# Substitutions in a minibinder for a halobacterial rhodanese domain

The target is a rhodanese domain-containing protein from Halobacteria. Its binding site is largely helical and mixes hydrophobic, glycine-rich and positively charged patches. The binder has 80 residues and meets this site with two helices and their connecting loop. All structures and binding effects here are computational inferences, not observations.

Target sequence: MNGIRPDELDDRLGGGSEDGNEDGDTDGNGDGGADGDAPFVLDIRPADAYESDAIDGSHNLPVYGDLRAGDESALRSRLEEIPRDREVVTVCKMGIVAKRATSVLEEEGYDARTLAGGMSGWNGYRAGSLGYTLRSLWWRIR

Starting binder: NKKKIKKVFKKLFKEVDELEKLYKEKGKIDKPLSKLADKEISNEVLKVSDKAEKIFDKKEKKHYEKIDKLVKELIKLLNQ

Predicted starting complex, target first:
């Protein structure tokens, strides 16, 4: 079962693009910059964890506890919330239980991968941006 | 006070550097754990994952709490 790395996911969500797509000639009111190839990010964490820290544009389907316990029916009963025409990226805290979600989705005919390292891996990837932001502020203030 | 502002930034850089180091060390544990989970998500894999999560969340929370306090102090100093 193959995962997706945070840097690849960020690129596919359009967050790693620094070229000029943000100021490109769109129809003036694009749907937030996601193109038709953007993955659907399925966050299985409990709602309170999702509300405190989540990948922008992700969808919360809080079945972590069920999947951890081996109860796959909780996810199978809610497949209508998950589009079949986009790659699905499953997310939990550590990227372990989300592998069960990926397995279930693959059995149901979805194209799915797990975010490697989960939200913990994502946050580690994003910490570099925090460092650059603080250094930029320092240069402006000094 | 320029001296106070400089000191706060120095502390912020240190905390962010330590946070980045923490994530690098976590990655060294996550990769072999993920490979085991690809074979089977056993109760043992889940227990190891839980322990790793607790340790790293505690350390991560400490760093972010310090960063939050430092950012609030910085905003206060800049608004004086």
């Amino acid at each position: 079962m193959n995962g997706i790395r945070p840097d690849e996911l960020d690129d596919r969500l359009g967050g790693g693009s620094e070229d000029g797509n943000e100021d490109g000639d769109t129809d003036g009111n694009g749907d937030g910059g996601a193109d038709g190839d953007a993955p659907f990010v399925l966050d299985i964490r409990p709602a309170d964890a999702y509300e405190s820290d989540a990948i922008d544009g992700s969808h919360n389907l809080p079945v972590y506890g069920d999947l951890r316990a081996g109860d796959e029916s909780a996810l199978r009963s809610r497949l209508e919330e998950i589009p079949r025409d986009r790659e699905v990226v499953t997310v939990c805290k550590m990227g372990i239980v989300a592998k069960r979600a990926t397995s279930v989705l693959e059995e149901e005919g979805y194209d799915a991968r797990t975010l490697a390292g989960g939200m913990s891996g994502w946050n580690g990837y994003r910490a570099g941006s925090l460092g650059y932001t603080l250094r930029s502020l320092w240069w402006r203030i000094r | 006070n320029k001296k106070k502002i400089k000191k706060v930034f120095k502390k912020l850089f240190k905390e962010v550097d330590e946070l980045e180091k923490l994530y690098k060390e976590k990655g060294k544990i996550d990769k072999p754990l993920s490979k085991l989970a690809d074979k089977e998500i056993s109760n043992e894999v889940l227990k190891v994952s839980d322990k790793a999560e607790k340790i790293f969340d505690k350390k991560e929370k400490k760093h972010y709490e310090k960063i939050d306090k430092l950012v609030k102090e910085l905003i206060k100093l800049l608004n004086q």

## The Trp138 patch and Arg68

The first mutant combines Phe9 to Val with Leu46 to Asp. Binder Phe9 rests against target Leu137, Trp138 and Ile141, and Leu46 against target Arg68. In the starting design, the pair seems highly unfavorable to predicted binding. No reliable binding arrangement emerges. Lost hydrophobic surface is a plausible cause, though neither substitution can be blamed alone.

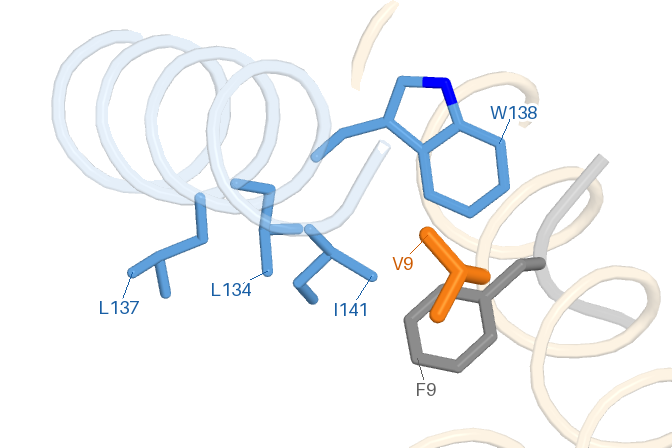
Binder Phe9 to Val beside target Leu134, Leu137, Trp138 and Ile141, with the old side chain gray, the new one orange and target residues blue. Throughout, dashed lines are the polar contacts of just the one model drawn; the discussion ignores those that don't recur across predictions.

Asp50 to Trp replaces a salt bridge to target Arg68. Predicted affinity is far lower than that of the starting design. The tryptophan finds no stable partner, and binder Leu33 loses target Ile96. A bulky, neutral ring is probably a poor replacement for an acid facing arginine.

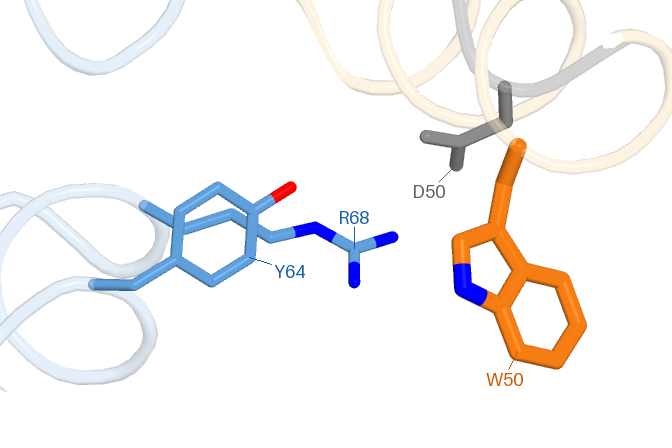
Binder Asp50 to Trp beside target Tyr64 and Arg68.

Lys6 to Glu reverses the charge of a residue lying against target Trp138. The modelled interaction keeps about the same strength, and the starting design stays in place. Glutamate also lies against the ring, suggesting that this contact depends little on charge.

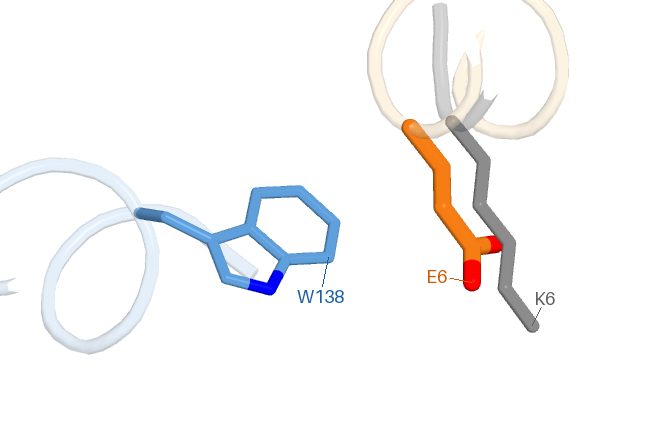
Binder Lys6 to Glu beside target Trp138.

## The surface around Met94 and Gly117

Asp30 to Tyr alters a residue that only grazes target Met94 and Gly117. The mutant shows improved predicted binding and becomes the best design so far. Tyr30 contacts target Met94, Ile96, Ala116 and Gly117, and hydrogen-bonds to the Gly117 backbone. Glycine leaves the backbone accessible, which likely suits a flat ring tipped with a hydroxyl.

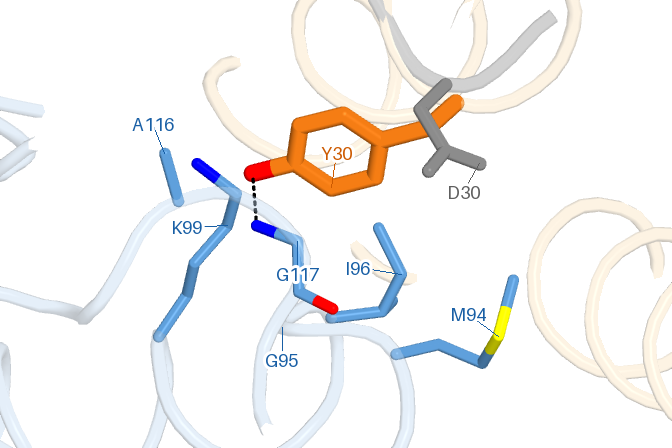
Binder Asp30 to Tyr beside target Met94, Ile96, Ala116 and Gly117.

The next mutant pairs Tyr23 to Asn with Lys26 to Tyr. Binder Tyr23 lies on target Asn123, Gly124 and Ala127, while Lys26 touches Met94 and hydrogen-bonds to Ser120. The complex is predicted to form more readily, and both substitutions join Tyr30 in the best design so far. Asn23 retains only Gly124, but Tyr26 covers target Met94, Gly117 and Ser120 and hydrogen-bonds to the backbones of the first two. A second ring anchored to backbone may explain the gain, although the substitutions are not tested separately.

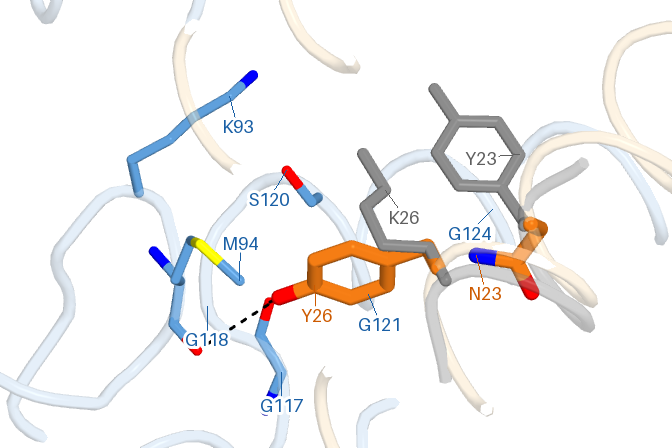
Binder Lys26 to Tyr and Tyr23 to Asn beside target Met94, Gly117, Ser120 and Gly124.

## Along helix 1 and across to helix 2

Phe9 to Asp accompanies Tyr64 to Phe. Binder Phe9 now contacts target Leu134, Leu137, Trp138 and Ile141, and the binder's Tyr64 hydrogen-bonds to the backbone of target Asn123. The pair seems unfavorable to predicted binding and is dropped. Asp9 only brushes Trp138, while Phe64 still touches Asn123 but lacks the bonding hydroxyl. Either loss could contribute.

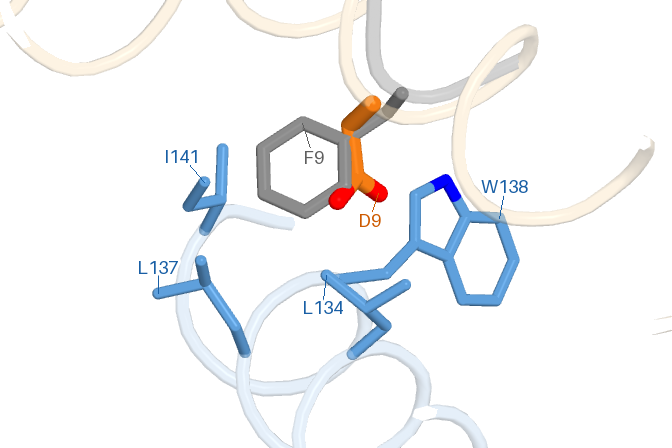
Binder Phe9 to Asp beside target Leu134, Leu137, Trp138 and Ile141.

Lys6 to Glu returns with Asp50 to Glu, at the contacts with target Trp138 and Arg68, respectively. Computed affinity is about that of the best design so far, which is retained. Both contacts survive, and the salt bridge apparently accommodates a longer acid.

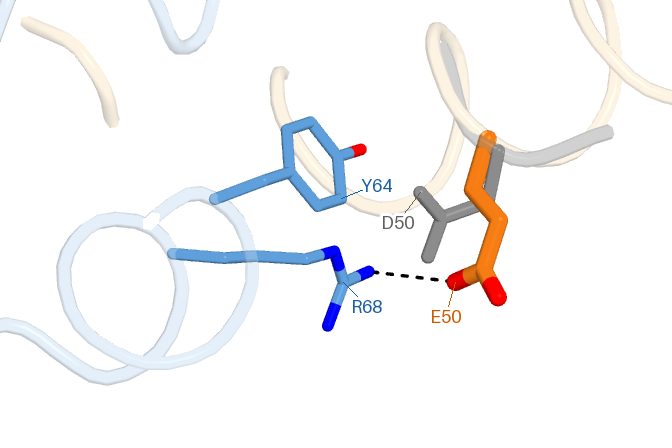
Binder Asp50 to Glu beside target Tyr64 and Arg68.

Asn23 to Ser and Leu33 to Gly shorten residues touching target Gly124 and Ile96, respectively. The modelled interaction loses much of its strength, and the pair is discarded. The binder has no dependable placement on the target. Glycine removes a hydrophobic side chain and tends to destabilize helices, but the serine may also contribute.

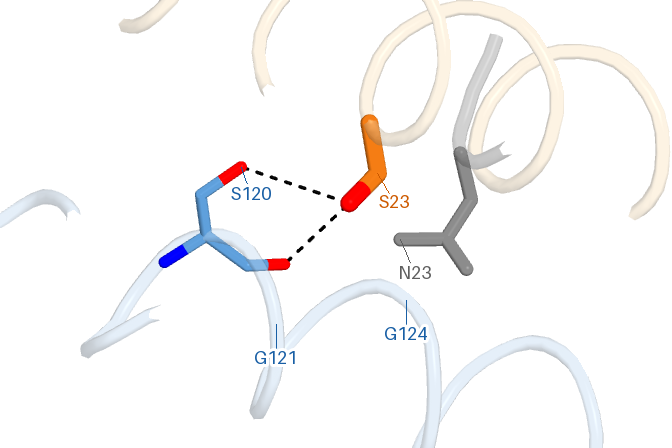
Binder Asn23 to Ser beside target Ser120, Gly121 and Gly124.

Glu20 to Gln is combined with Asp50 to Glu. Binder Glu20 skims target Ala127 and Gly128, and Asp50 pairs with target Arg68. The mutant shows essentially unchanged predicted binding and is not adopted. Gln20 remains peripheral and Glu50 keeps the salt bridge, so little of consequence appears to change.

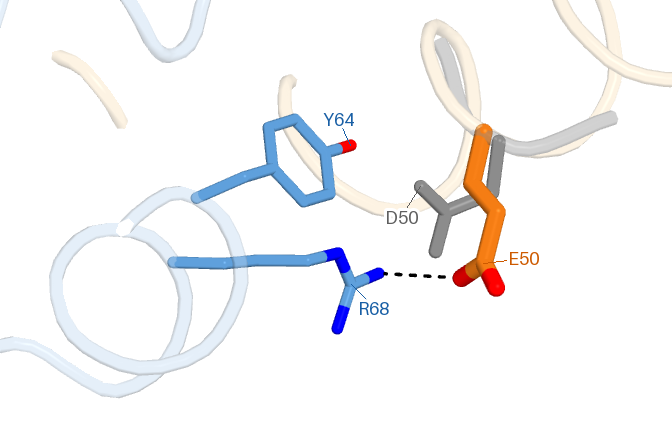
Binder Asp50 to Glu beside target Tyr64 and Arg68.

Ala37 to Tyr enlarges a residue set against target Ile96 and Lys99. The complex is expected to form far less readily, so alanine stays. Tyrosine touches the same partners, but binder Leu33 and Ser49 lose Ile96, and binder Ile41 loses its backbone hydrogen bond to target Arg100. The ring probably pries apart a closely fitted region.

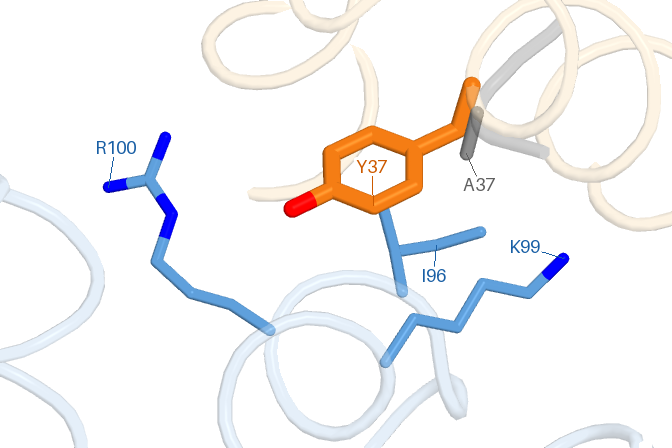
Binder Ala37 to Tyr beside target Ile96, Lys99 and Arg100.

Another mutant joins Lys6 to Glu, on target Trp138, with Glu20 to Asp, near target Ala127 and Gly128. The pair seems inconsequential for predicted binding and is not kept. Glu6 maintains its contact, while Asp20 has no lasting one, consistent with a marginal role for position 20.

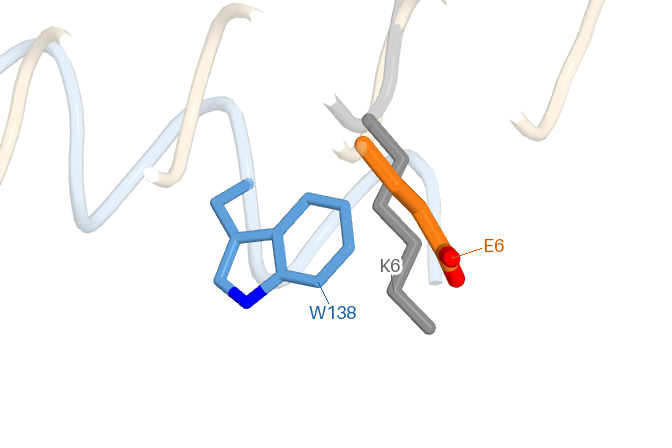
Binder Lys6 to Glu beside target Trp138.

## Lys93, Arg68 and the Leu130 surface

Glu60 to Lys reverses a charge that pairs with target Lys93. Predicted affinity is about the same, leaving the best design so far unchanged. Lys60 gives up the salt bridge and just reaches target Ser120. Binder Asp57 also pairs with Lys93, which may make this second bridge dispensable.

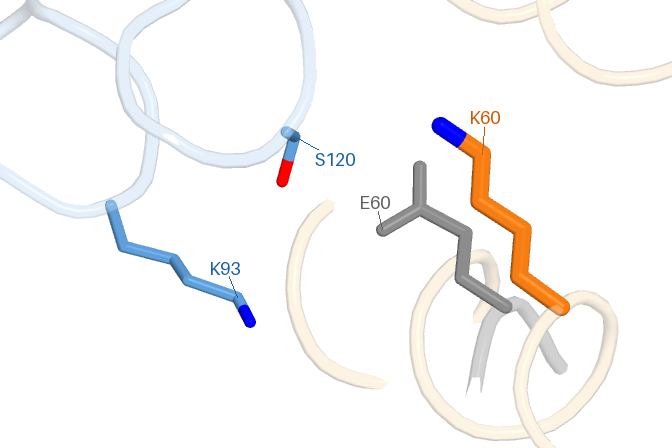
Binder Glu60 to Lys beside target Lys93 and Ser120.

Asp50 to Glu is now tested alone, opposite target Arg68. The computed interaction roughly keeps its strength, and aspartate is retained. The salt bridge persists, suggesting that the charge matters more than the exact length of the acid.

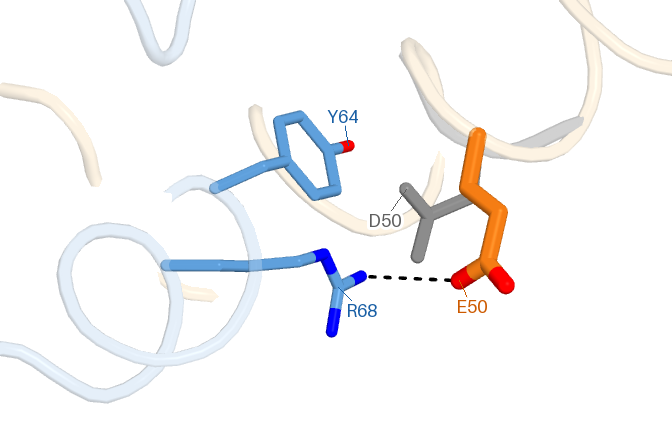
Binder Asp50 to Glu beside target Tyr64 and Arg68.

Glu53 to Asp shortens a side chain lying on target Lys93 and Met94. The mutant shows little change in predicted binding and is not carried forward. Asp53 keeps only Lys93, but binder Tyr30 and Leu33 pick up Met94, perhaps compensating.

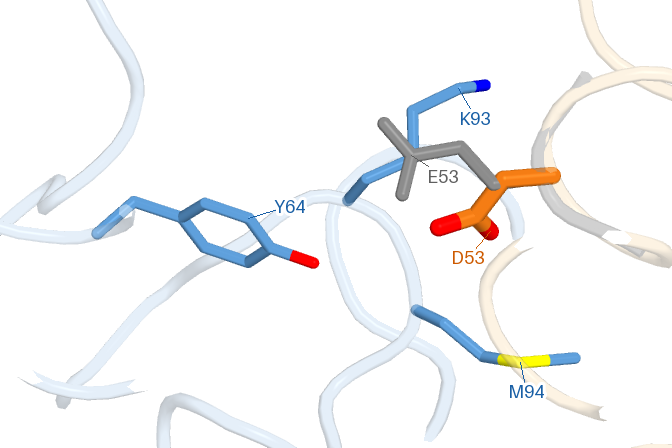
Binder Glu53 to Asp beside target Tyr64, Lys93 and Met94.

Lys6 to Ile and Val16 to Trp alter the contacts with target Trp138 and Leu130, respectively. The complex is predicted to form less readily, and the pair is set aside. Ile6 still meets Trp138. Trp16 spreads over target Ala127, Leu130, Gly131 and Leu134 and hydrogen-bonds to the Ala127 backbone. However, binder Leu12 loses Leu134, Leu19 loses Ala127, and Tyr26 loses its bond to Met94. The tryptophan may displace its neighbors, though its effect is not isolated.

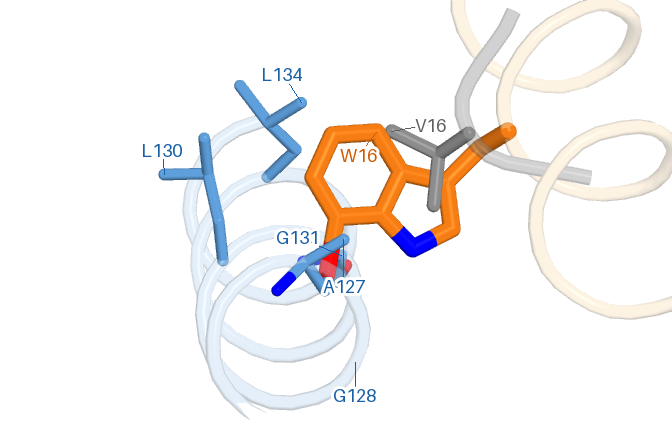
Binder Val16 to Trp beside target Ala127, Leu130, Gly131 and Leu134.

Glu60 to Asn neutralizes a salt-bridge partner of target Lys93. The substitution seems to matter little for predicted binding and is not adopted. Asn60 makes no persistent contact, again suggesting that this bridge is expendable.

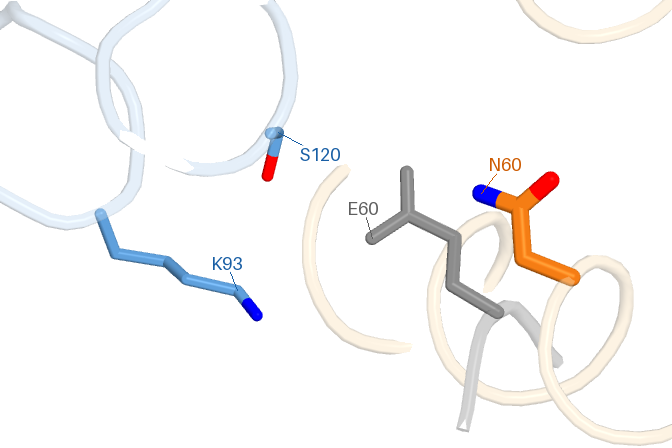
Binder Glu60 to Asn beside target Lys93 and Ser120.

## The whole interface

The best design overall carries Tyr23 to Asn, Lys26 to Tyr and Asp30 to Tyr. Its predicted binding is far better than that of the starting design, and its interface is modelled with confidence.

Final binder: NKKKIKKVFKKLFKEVDELEKLNKEYGKIYKPLSKLADKEISNEVLKVSDKAEKIFDKKEKKHYEKIDKLVKELIKLLNQ

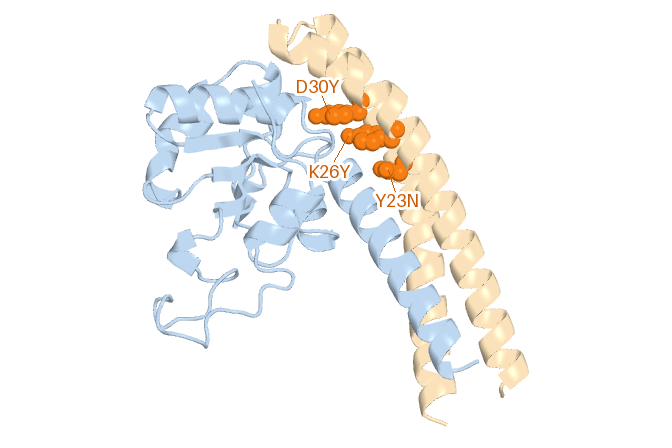
The final complex, with the target pale blue, the binder pale orange and side chains that differ from the start as orange spheres.

The predictions favor tyrosines at binder positions 30 and 26, covering the target surface around Met94 and Gly117 and bonding to its backbone. The evidence is clearest for Tyr30, since Tyr26 arrives together with Asn23. They also favor a small residue at 37 and an acid of either length at 50, facing target Arg68. Paired substitutions support, less directly, keeping binder Phe9 on the hydrophobic patch around target Trp138 and Leu33 on target Ile96.

Binder positions 6, 20, 53 and 60 tolerate the conservative or charge-altering changes described, without predicted gain. The changes to avoid are large rings at 37 and 50, possibly one at 16, and probably any trimming of the hydrophobic anchors. Added bulk appears to help where it fills an underused surface without dislodging neighboring contacts.